Engineer: The chemical problem first. This site sets positive and negative side chains close together beside an exposed tryptophan, with a greasy strand patch next to them. A binder has to satisfy the charges and also cover the nonpolar surface. The target is the flagellar protein FlbD from Ligilactobacillus, and the binder is an antibody Fv, a heavy-chain and a light-chain variable domain.
Target sequence: MIELTAWSGEKFYLNPDMIVRIDERPDTVITLTDGTPIVVKDTAKEAVEKITAYRRLVFSGLLDANATEDDYKSSENDRELGENG
Starting heavy-chain and light-chain sequences: VH: DVQLQESGPSLVKPSQTLSLTCSVTGDSDSNNAISWIRKFPGNRLEYMGYVSSGGNIGYNPSLKSRISITRDTSKNQYYLDLNSVTTEDTATYYCANQLRGYWGQGTLVTVSA VL: DIVLTQSPATLSVTPGNSVSLSCRASQSVELFLHWYQQKSHESPRLLIKYAKQRQSGIPSRFSGSGSGTDFTLSINSVETEDFGMYFCQQSGEDISTFGGGTKLEIK

This is the structural model for those sequences.
């Protein structure tokens, strides 16, 4: 979830996986997968930065496979578990 | 309490440059998206161009060779220059933050010899 | 350029009756269609954005519908302050276009 600001000043959370595109028309418009347009106070750049930061956190969690059971096949899961490709 | 106001000359001679300023007050945000729109005699509206919240600029292709839109974010001012005007550029000129519903009052510019 | 065709050009109505104004686009603009009212000597007033979203402060008798190429502005129980020009605007491309307008006048 990323936090965005409506033009009313209210903050809300949006699932970035539901975003099809972000436009500046000339205000920032986020188009959802169902075609619904959402106008936000954030700039397009700010929204993209928040999406990028969210995904870095998610991927960091995947790569940073917690070895609470350090020997549970997790040694090969270091930085490169998701990178067995 | 956001307010937009256009300012500039009301009379311009053909072949000169029309220069207008849009001043935004009552808004502490520097991320204003501003459109320039004109209304001709006979109630036809034409979208001239914009500066986006992120600072990107777009121009109507019919005007692209003679239009310039700029901004000064420190003054919260937005500028329109239209070069080489003719009498067909006579119109009421508006600046707007359209999707917030804020429009300037409009300024009539007459192009006459 | 996307051409917006508004019909009718003039619509005469008795206050209290309901009306519908049409805006048709030459190609799909999805939901990127907006409606404005403009009275004499006033700036345009945003009524409906993105085909169906009523702007804050706009009376509930105004509503919008449609998507793609065919759009309608509906005014239920027209009041005397509703007379004036109505324009549609598309923002489905980088540079917007406006319709030619519908004049709403007293019958």
């Amino acid at each position: 979830m990323i936090e965005l600001t409506a033009w009313s000043g209210e903050k809300f959370y949006l699932n970035p996986d539901m975003i099809v595109r972000i436009d500046e028309r000339p205000d920032t418009v986020i188009t959802l997968t169902d075609g619904t347009p959402i106008v936000v106070k954030d700039t397009a750049k700010e929204a993209v930065e928040k999406i990028t930061a969210y995904r870095r956190l998610v991927f960091s969690g995947l790569l940073d496979a917690n070895a609470t059971e350090d020997d549970y096949k997790s040694s090969e899961n270091d930085r490169e578990l998701g990178e067995n490709g | 309490d956001v307010q937009l106001q256009e300012s500039g000359p009301s009379l311009v001679k053909p072949s000169q440059t029309l220069s207008l300023t849009c001043s935004v007050t009552g808004d502490s945000d520097s991320n204003n998206a501003i459109s320039w729109i004109r209304k001709f005699p006979g109630n036809r509206l034409e979208y001239m161009g914009y500066v986006s919240s992120g600072g990107n600029i777009g121009y109507n292709p019919s005007l692209k060779s003679r239009i310039s839109i700029t901004r000064d974010t420190s003054k919260n001012q937005y500028y329109l220059d239209l070069n080489s005007v003719t009498t067909e550029d006579t119109a009421t000129y508006y600046c707007a933050n359209q999707l917030r519903g804020y429009w300037g009052q409009g300024t009539l510019v007459t192009v006459s010899a | 350029d996307i051409v917006l065709t508004q019909s009718p050009a003039t619509l005469s109505v008795t206050p209290g009756n309901s009306v519908s104004l049409s805006c048709r686009a030459s190609q799909s603009v999805e939901l990127f269609l907006h409606w404005y009212q403009q009275k004499s000597h006033e700036s345009p007033r945003l009524l409906i954005k993105y085909a169906k979203q009523r702007q804050s402060g706009i009376p509930s008798r105004f509503s919008g519908s449609g998507s793609g190429t065919d759009f309608t502005l509906s005014i239920n129980s027209v009041e005397t302050e509703d007379f004036g020009m109505y324009f549609c605007q598309q923002s489905g491309e980088d540079i917007s276009t406006f319709g030619g307008g519908t004049k709403l006048e007293i019958k």

Analyst: Residues are counted straight along each chain, not by an antibody numbering scheme. On the target, the charges are R21, D23, E24, R25, D27 and K41, the tryptophan is W7, and the nonpolar patch is V29, P37 and V39. The structures and the binding changes here are all computed; none has been measured. The starting design has no reliable modelled pose, so its contacts can't be described.

Engineer: Start with light-chain E30 in CDR-L1. Might the E30R variant be expected to bind the target more poorly?

Analyst: No; it is predicted to bind far better, so R30 is carried forward. There is no trustworthy "before" picture for E30. In the new model, light-chain R30 lies against target R21 and hydrogen-bonds to T31. It also sits near R21 and R25, which share its positive charge, so charge alone would argue against it. The longer side chain's reach to T31 may help, but the contacts don't fully explain so large a gain.

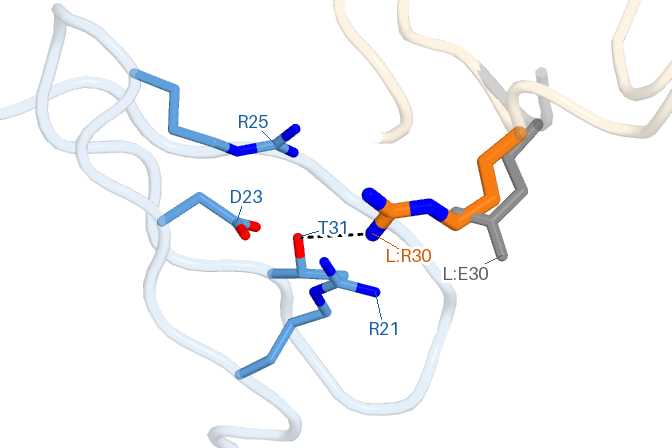
Close-up of light-chain E30R, with the old side chain in gray, the new one in orange and target residues R21, D23, R25 and T31 in blue. Only one of the repeated predictions is pictured each time, with dashes for its possible hydrogen bonds; a bond that most other predictions lack is treated as absent in the text.

Engineer: Next is heavy-chain S53 in CDR-H2, a small side chain with only slight contact with target E24, P26, K41 and T43. How does the S53R candidate compare with the best design so far in predicted affinity?

Analyst: It outperforms it, and R53 is kept. The arginine now lies against target W7 and K41, and its side chain hydrogen-bonds to the backbone of K41. There are costs: heavy-chain N56 loses a hydrogen bond to E24, and light-chain E93 gives up a salt bridge with R21. The backbone hydrogen bond to R25 passes from light-chain G92 to E93. A likely reason for the net gain is that arginine is long enough to reach surface that serine cannot.

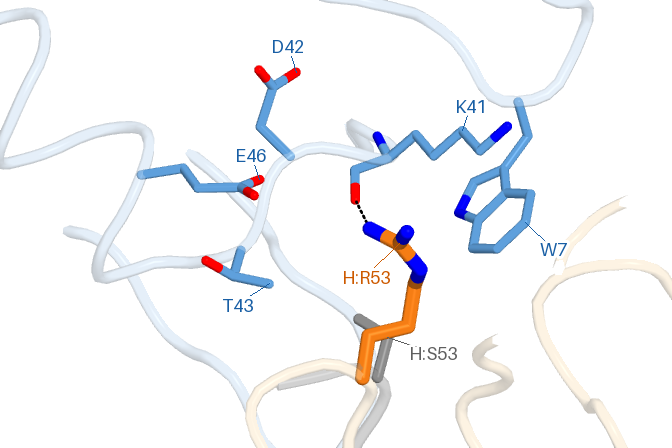
Close-up of heavy-chain S53R with target residues W7, K41, D42, T43 and E46.

Engineer: With a tryptophan on the target nearby, an aromatic partner seems worth asking about. What does heavy-chain R53W do to the predicted affinity?

Analyst: It lowers it, by a wide margin, so R53 stays. W53 keeps the side-chain hydrogen bond to the backbone of K41 but no longer packs against W7 or K41. The large ring apparently doesn't replace the contact that the flexible arginine makes.

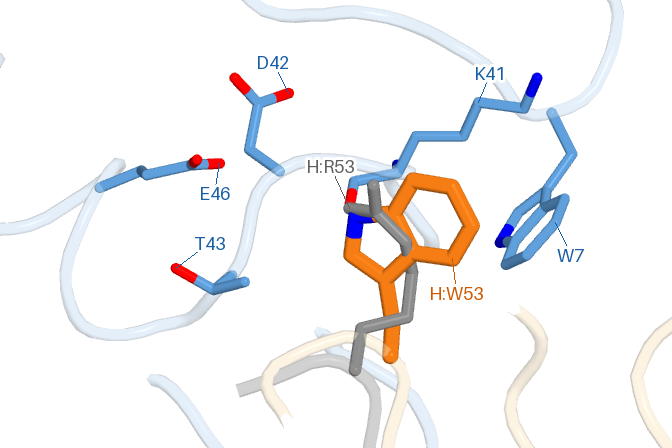
Close-up of heavy-chain R53W with target residues W7, K41, D42, T43 and E46.

Engineer: Evaluate heavy-chain R53Y, a smaller aromatic with a hydroxyl: better binder, worse binder, or equivalent?

Analyst: Worse binder, by prediction, though the drop is smaller than for tryptophan. R53 remains. Y53 does pack against W7, but it loses both the packing on K41 and the hydrogen bond to that residue's backbone. Light-chain G92 gains a backbone hydrogen bond to R25, which evidently doesn't make up the difference. Touching W7 alone seems not to be enough here.

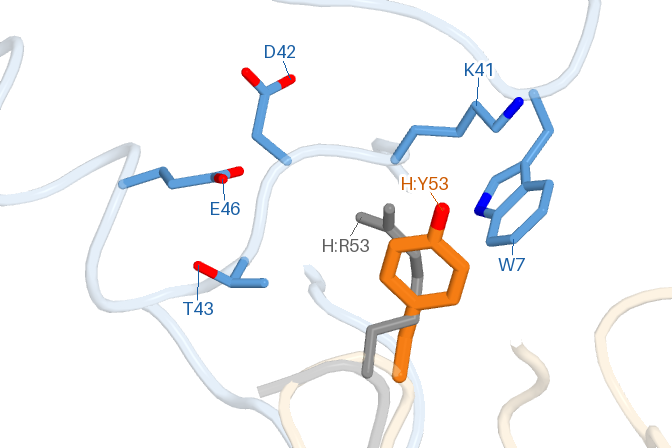
Close-up of heavy-chain R53Y with target residues W7, K41, D42, T43 and E46.

Engineer: Move to CDR-H1, where heavy-chain A33 rests against target P26. Could A33P boost the predicted binding?

Analyst: Yes, it likely boosts binding, and P33 joins R30 and R53 in the best design so far. The proline still packs on P26 and now reaches W7 as well. Heavy-chain R53 also gains packing on T43, though it comes close to K41, a like charge. The inference is that a slightly larger nonpolar side chain covers more of the surface formed by W7 and P26.

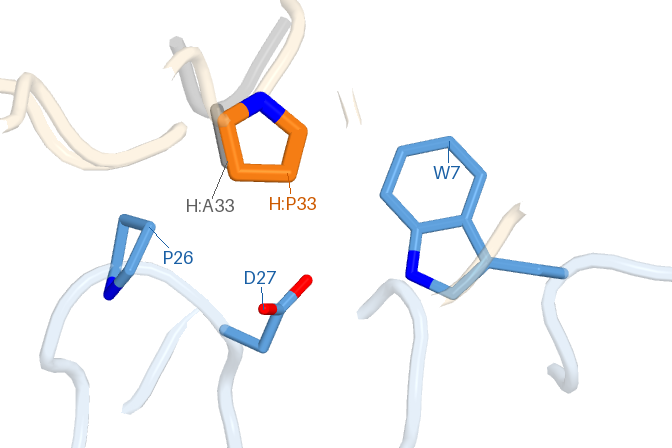
Close-up of heavy-chain A33P with target residues W7, P26 and D27.

Engineer: Heavy-chain Y50, in CDR-H2, packs on target R25 and P26. Might the Y50L variant be expected to bind more poorly?

Analyst: Yes, far poorer binding is expected, so Y50 stays. L50 still packs on both R25 and P26. Heavy-chain N56 gains a hydrogen bond to E24, while G54 loses its backbone hydrogen bond to the same residue. Since the direct contacts survive, the likeliest loss is the aromatic ring itself, which leucine cannot supply.

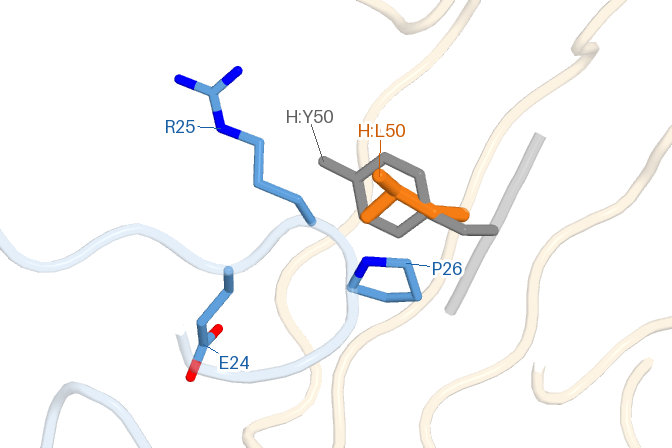
Close-up of heavy-chain Y50L with target residues E24, R25 and P26.

Engineer: And at the same position, how does the polar Y50N candidate compare with the best design so far?

Analyst: It is predicted to fall far short, and Y50 is retained. N50 keeps P26 but loses R25. The same exchange at E24 occurs, with N56 gaining a hydrogen bond and G54 losing one. Light-chain R30 picks up a salt bridge with D23, while light-chain F32 comes off P37. Asparagine is small and has no ring, so it probably covers too little of this surface, and the new salt bridge doesn't compensate.

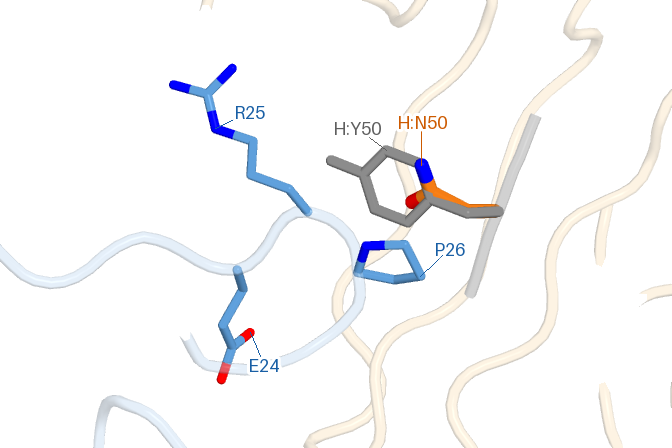
Close-up of heavy-chain Y50N with target residues E24, R25 and P26.

Engineer: In CDR-H3, heavy-chain R100 packs on target W7. What does R100M do to the predicted affinity?

Analyst: It lowers it, and R100 is kept. M100 still packs on W7, but heavy-chain R53 loses its own packing there. Methionine has no positive charge, which may matter beside an electron-rich ring, but the contacts alone don't settle it.

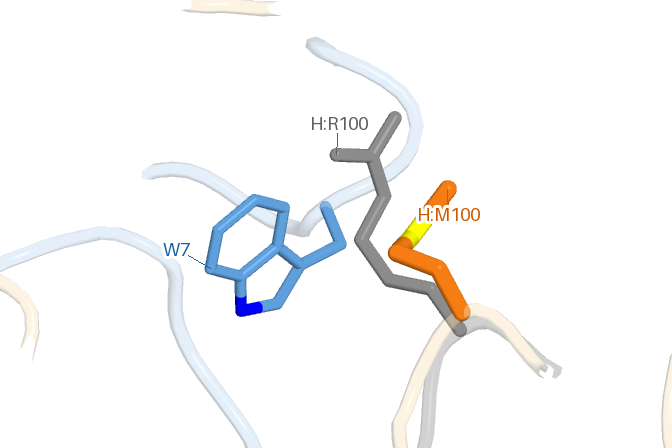
Close-up of heavy-chain R100M with target residue W7.

Engineer: Evaluate light-chain D94N in CDR-L3, where D94 makes only marginal contact with target R25. Better binder, worse binder, or equivalent?

Analyst: Equivalent, by prediction; the best design so far keeps D94. N94 gains a backbone hydrogen bond to R25, while light-chain L31 loses its packing on P37. These two changes may offset each other. Removing the negative charge near R25 has no clear predicted cost.

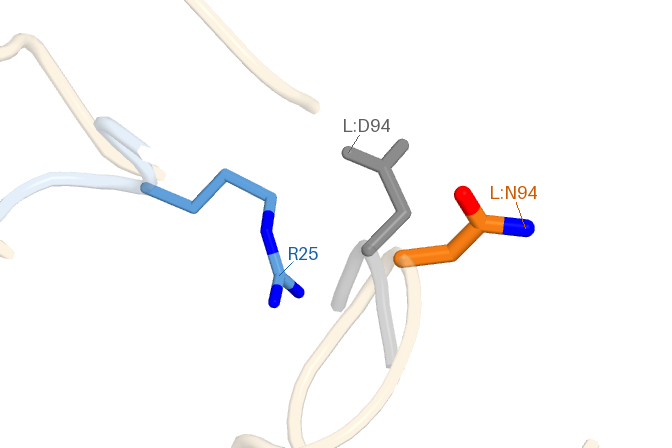
Close-up of light-chain D94N with target residue R25.

Engineer: Return to heavy-chain R53, which now touches W7, K41 and T43. Could R53S, which restores the original serine beside P33, boost the predicted binding?

Analyst: No, it likely reduces binding, so R53 stays. S53 has only glancing contact with W7, E24, P26 and T43, and the hydrogen bond to the backbone of K41 is gone. N56 regains a hydrogen bond to E24, and light-chain D94 gains a backbone one to R25. Relief from the like charge of K41 doesn't rescue it either. Serine is probably too short for this job.

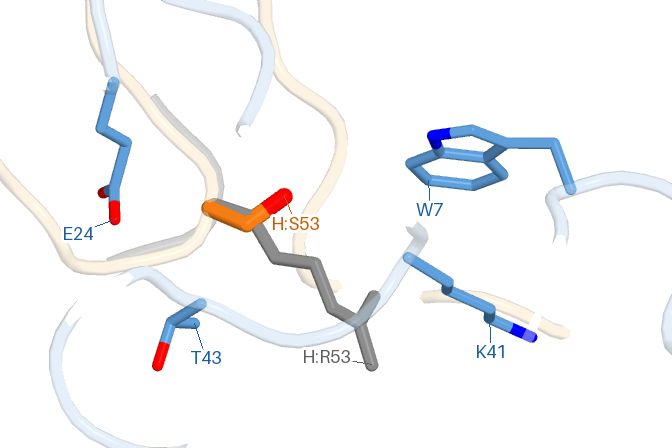
Close-up of heavy-chain R53S with target residues W7, E24, K41 and T43.

Engineer: Light-chain Y50, in CDR-L2, packs on target V29, P37 and V39. Might the Y50R variant be expected to bind more poorly?

Analyst: Yes, far poorer binding is expected, and Y50 remains. R50 keeps P37 and V39 but loses V29. A charged side chain is a poor match for a nonpolar patch, which plausibly accounts for the drop.

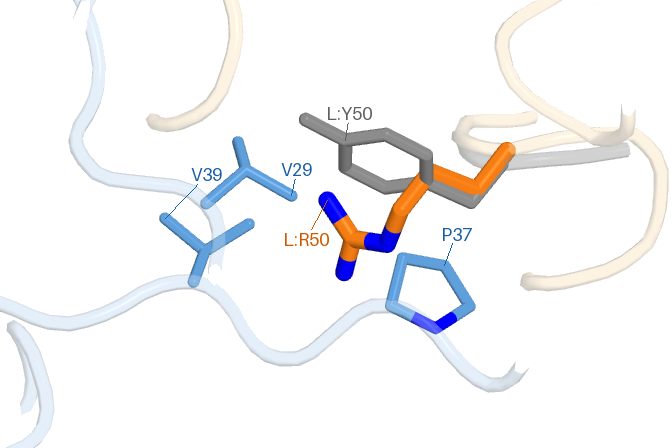
Close-up of light-chain Y50R with target residues V29, P37 and V39.

Engineer: Back in CDR-H1, how does heavy-chain P33Y compare with the best design so far?

Analyst: It is predicted to fall far short, so P33 stays. The whole modelled pose shifts. Y33 keeps P26 but loses W7, heavy-chain D29 loses its salt bridge with K41, and heavy-chain Y50 comes off both R25 and P26. New contacts appear: heavy-chain L99 on P26, light-chain R30 in a salt bridge with D23, and light-chain F32 on R25. Tyrosine is probably too bulky for this spot.

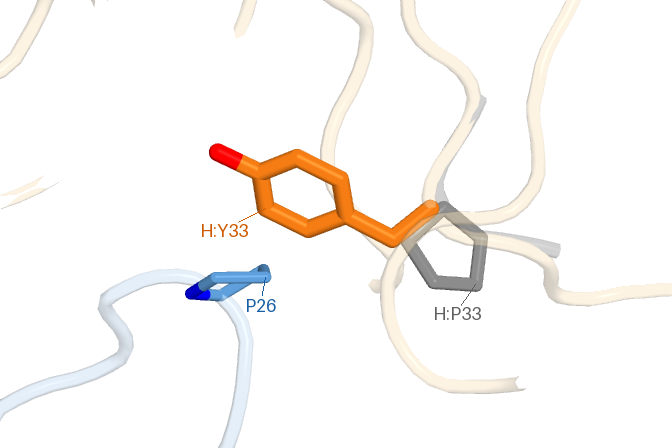
Close-up of heavy-chain P33Y, with the old binder laid onto the new pose, and target residue P26.

Engineer: Heavy-chain S52 in CDR-H2 hydrogen-bonds to target E24 and packs on E24 and P26. An arginine there could meet the acid with a full charge. What does S52R do to the predicted affinity?

Analyst: It lowers it, by a large amount, and S52 is kept. R52 does form a salt bridge with E24, packs on E24 and P26, and hydrogen-bonds to the backbone of E24. It also sits near R25, a like charge. Around it, heavy-chain Y50 loses R25, G54 loses its backbone hydrogen bond to E24, and light-chain F32 trades P37 for R25. Light-chain R30 gains a salt bridge with D23. The large side chain seems to cost its neighbors more than the added charge pairs return.

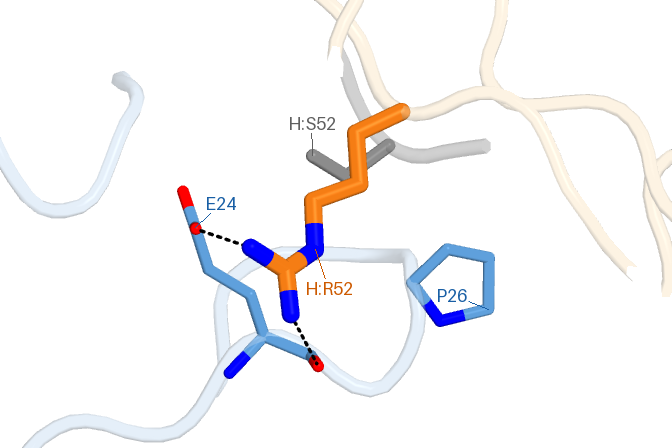
Close-up of heavy-chain S52R with target residues E24 and P26.

Engineer: Evaluate light-chain K52N in CDR-L2: better binder, worse binder, or equivalent?

Analyst: Equivalent, by prediction, and K52 stays. Neither side chain has a lasting contact with the target, which fits the lack of effect.

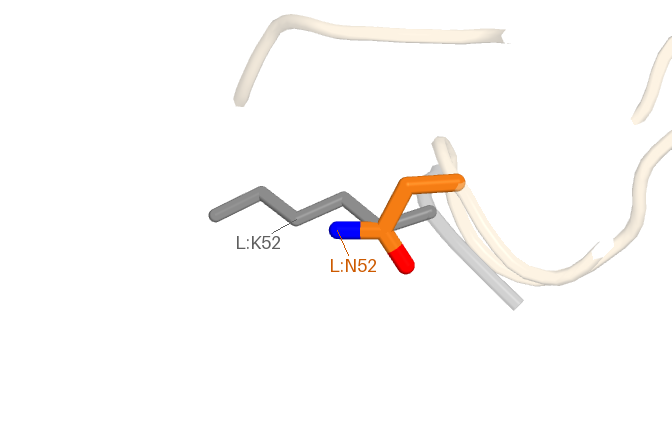
Close-up of light-chain K52N, where no target residue is close enough to be drawn.

Engineer: Could heavy-chain S52T, which adds just one methyl group and keeps the hydroxyl, boost the predicted binding?

Analyst: No, it likely reduces binding, though less severely than arginine did. S52 remains. T52 still packs on E24 and P26 but loses the hydrogen bond to E24. G54's backbone hydrogen bond to E24 goes too, and light-chain L31 comes off P37. Even a little extra bulk appears unwelcome here.

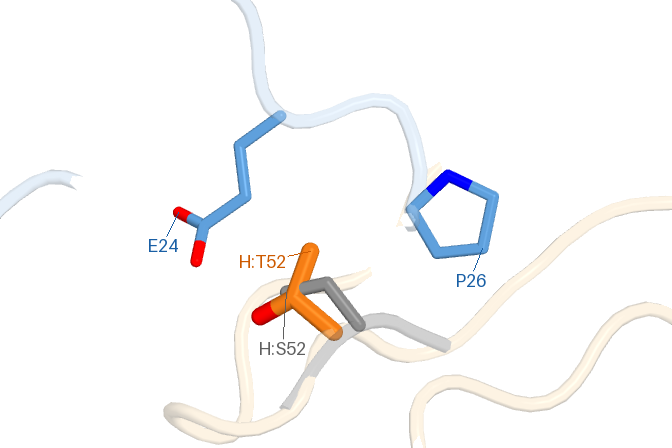
Close-up of heavy-chain S52T with target residues E24 and P26.

Engineer: Heavy-chain R53 once more. Might the R53A variant be expected to bind more poorly?

Analyst: Yes, poorer binding is expected, so R53 holds its place. A53 only grazes E24, P26 and T43. The packing on W7 and K41 is lost, as is the hydrogen bond to the backbone of K41. Alanine is short and nonpolar, so it can neither reach as far nor form that bond.

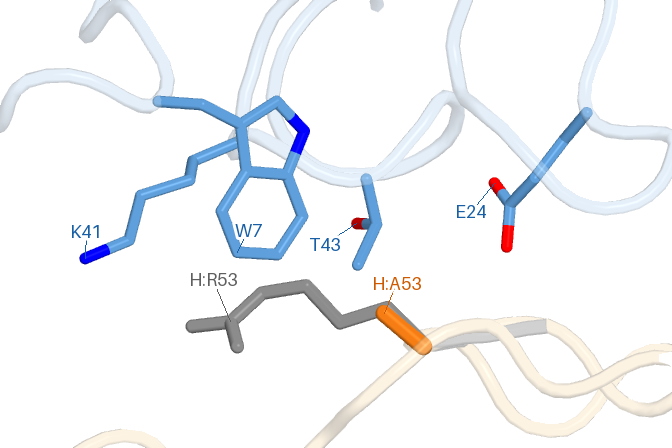
Close-up of heavy-chain R53A with target residues W7, E24, K41 and T43.

Engineer: Which design stands as the overall best?

Analyst: The one carrying light-chain E30R, heavy-chain S53R and heavy-chain A33P. It is predicted to bind far better than the start, with a confident modelled interface.
Final heavy-chain and light-chain sequences: VH: DVQLQESGPSLVKPSQTLSLTCSVTGDSDSNNPISWIRKFPGNRLEYMGYVSRGGNIGYNPSLKSRISITRDTSKNQYYLDLNSVTTEDTATYYCANQLRGYWGQGTLVTVSA VL: DIVLTQSPATLSVTPGNSVSLSCRASQSVRLFLHWYQQKSHESPRLLIKYAKQRQSGIPSRFSGSGSGTDFTLSINSVETEDFGMYFCQQSGEDISTFGGGTKLEIK

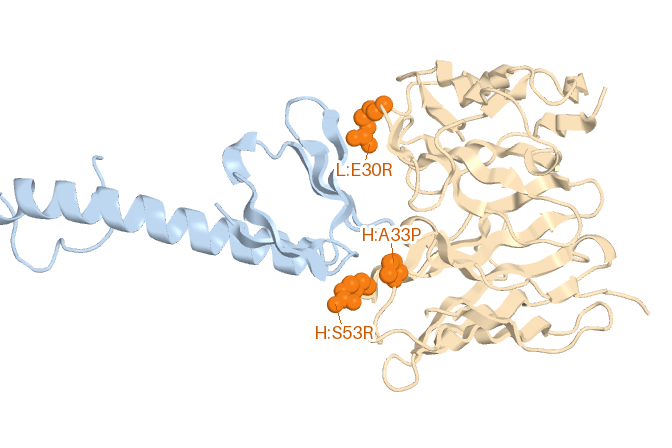
The whole final complex, with the target in pale blue, the binder in pale orange and the side chains that differ from the start as orange spheres.

Engineer: What does this target want from a binder?

Analyst: The predictions favor a long, positively charged side chain at heavy-chain 53, reaching W7, K41 and T43. Tryptophan, tyrosine, serine and alanine all do worse there. Heavy-chain 33 favors compact proline against W7 and P26, over both smaller alanine and bulkier tyrosine. Heavy-chain 50 favors tyrosine on R25 and P26; leucine and asparagine both fail badly. Heavy-chain 52 favors small serine beside E24, and neither threonine nor arginine improves on it, even though arginine pairs with the acid.

At heavy-chain 100, arginine is favored over methionine against W7. On the light chain, Y50 suits the V29, P37 and V39 patch, where arginine is strongly disfavored. Arginine at light-chain 30 is strongly favored over glutamate, for reasons that remain partly unclear given R21 and R25 nearby. Light-chain 94 and 52 tolerate asparagine without a meaningful change.

Other modelled contacts also support the interface, including heavy-chain D29 with K41, the G54 backbone with E24, and light-chain L31 and F32 on the nonpolar patch. No substitution tests those positions directly. What to avoid is extra bulk at heavy-chain 52, a large ring at heavy-chain 33, charge on the nonpolar patch, and the assumption that a new salt bridge pays for lost packing.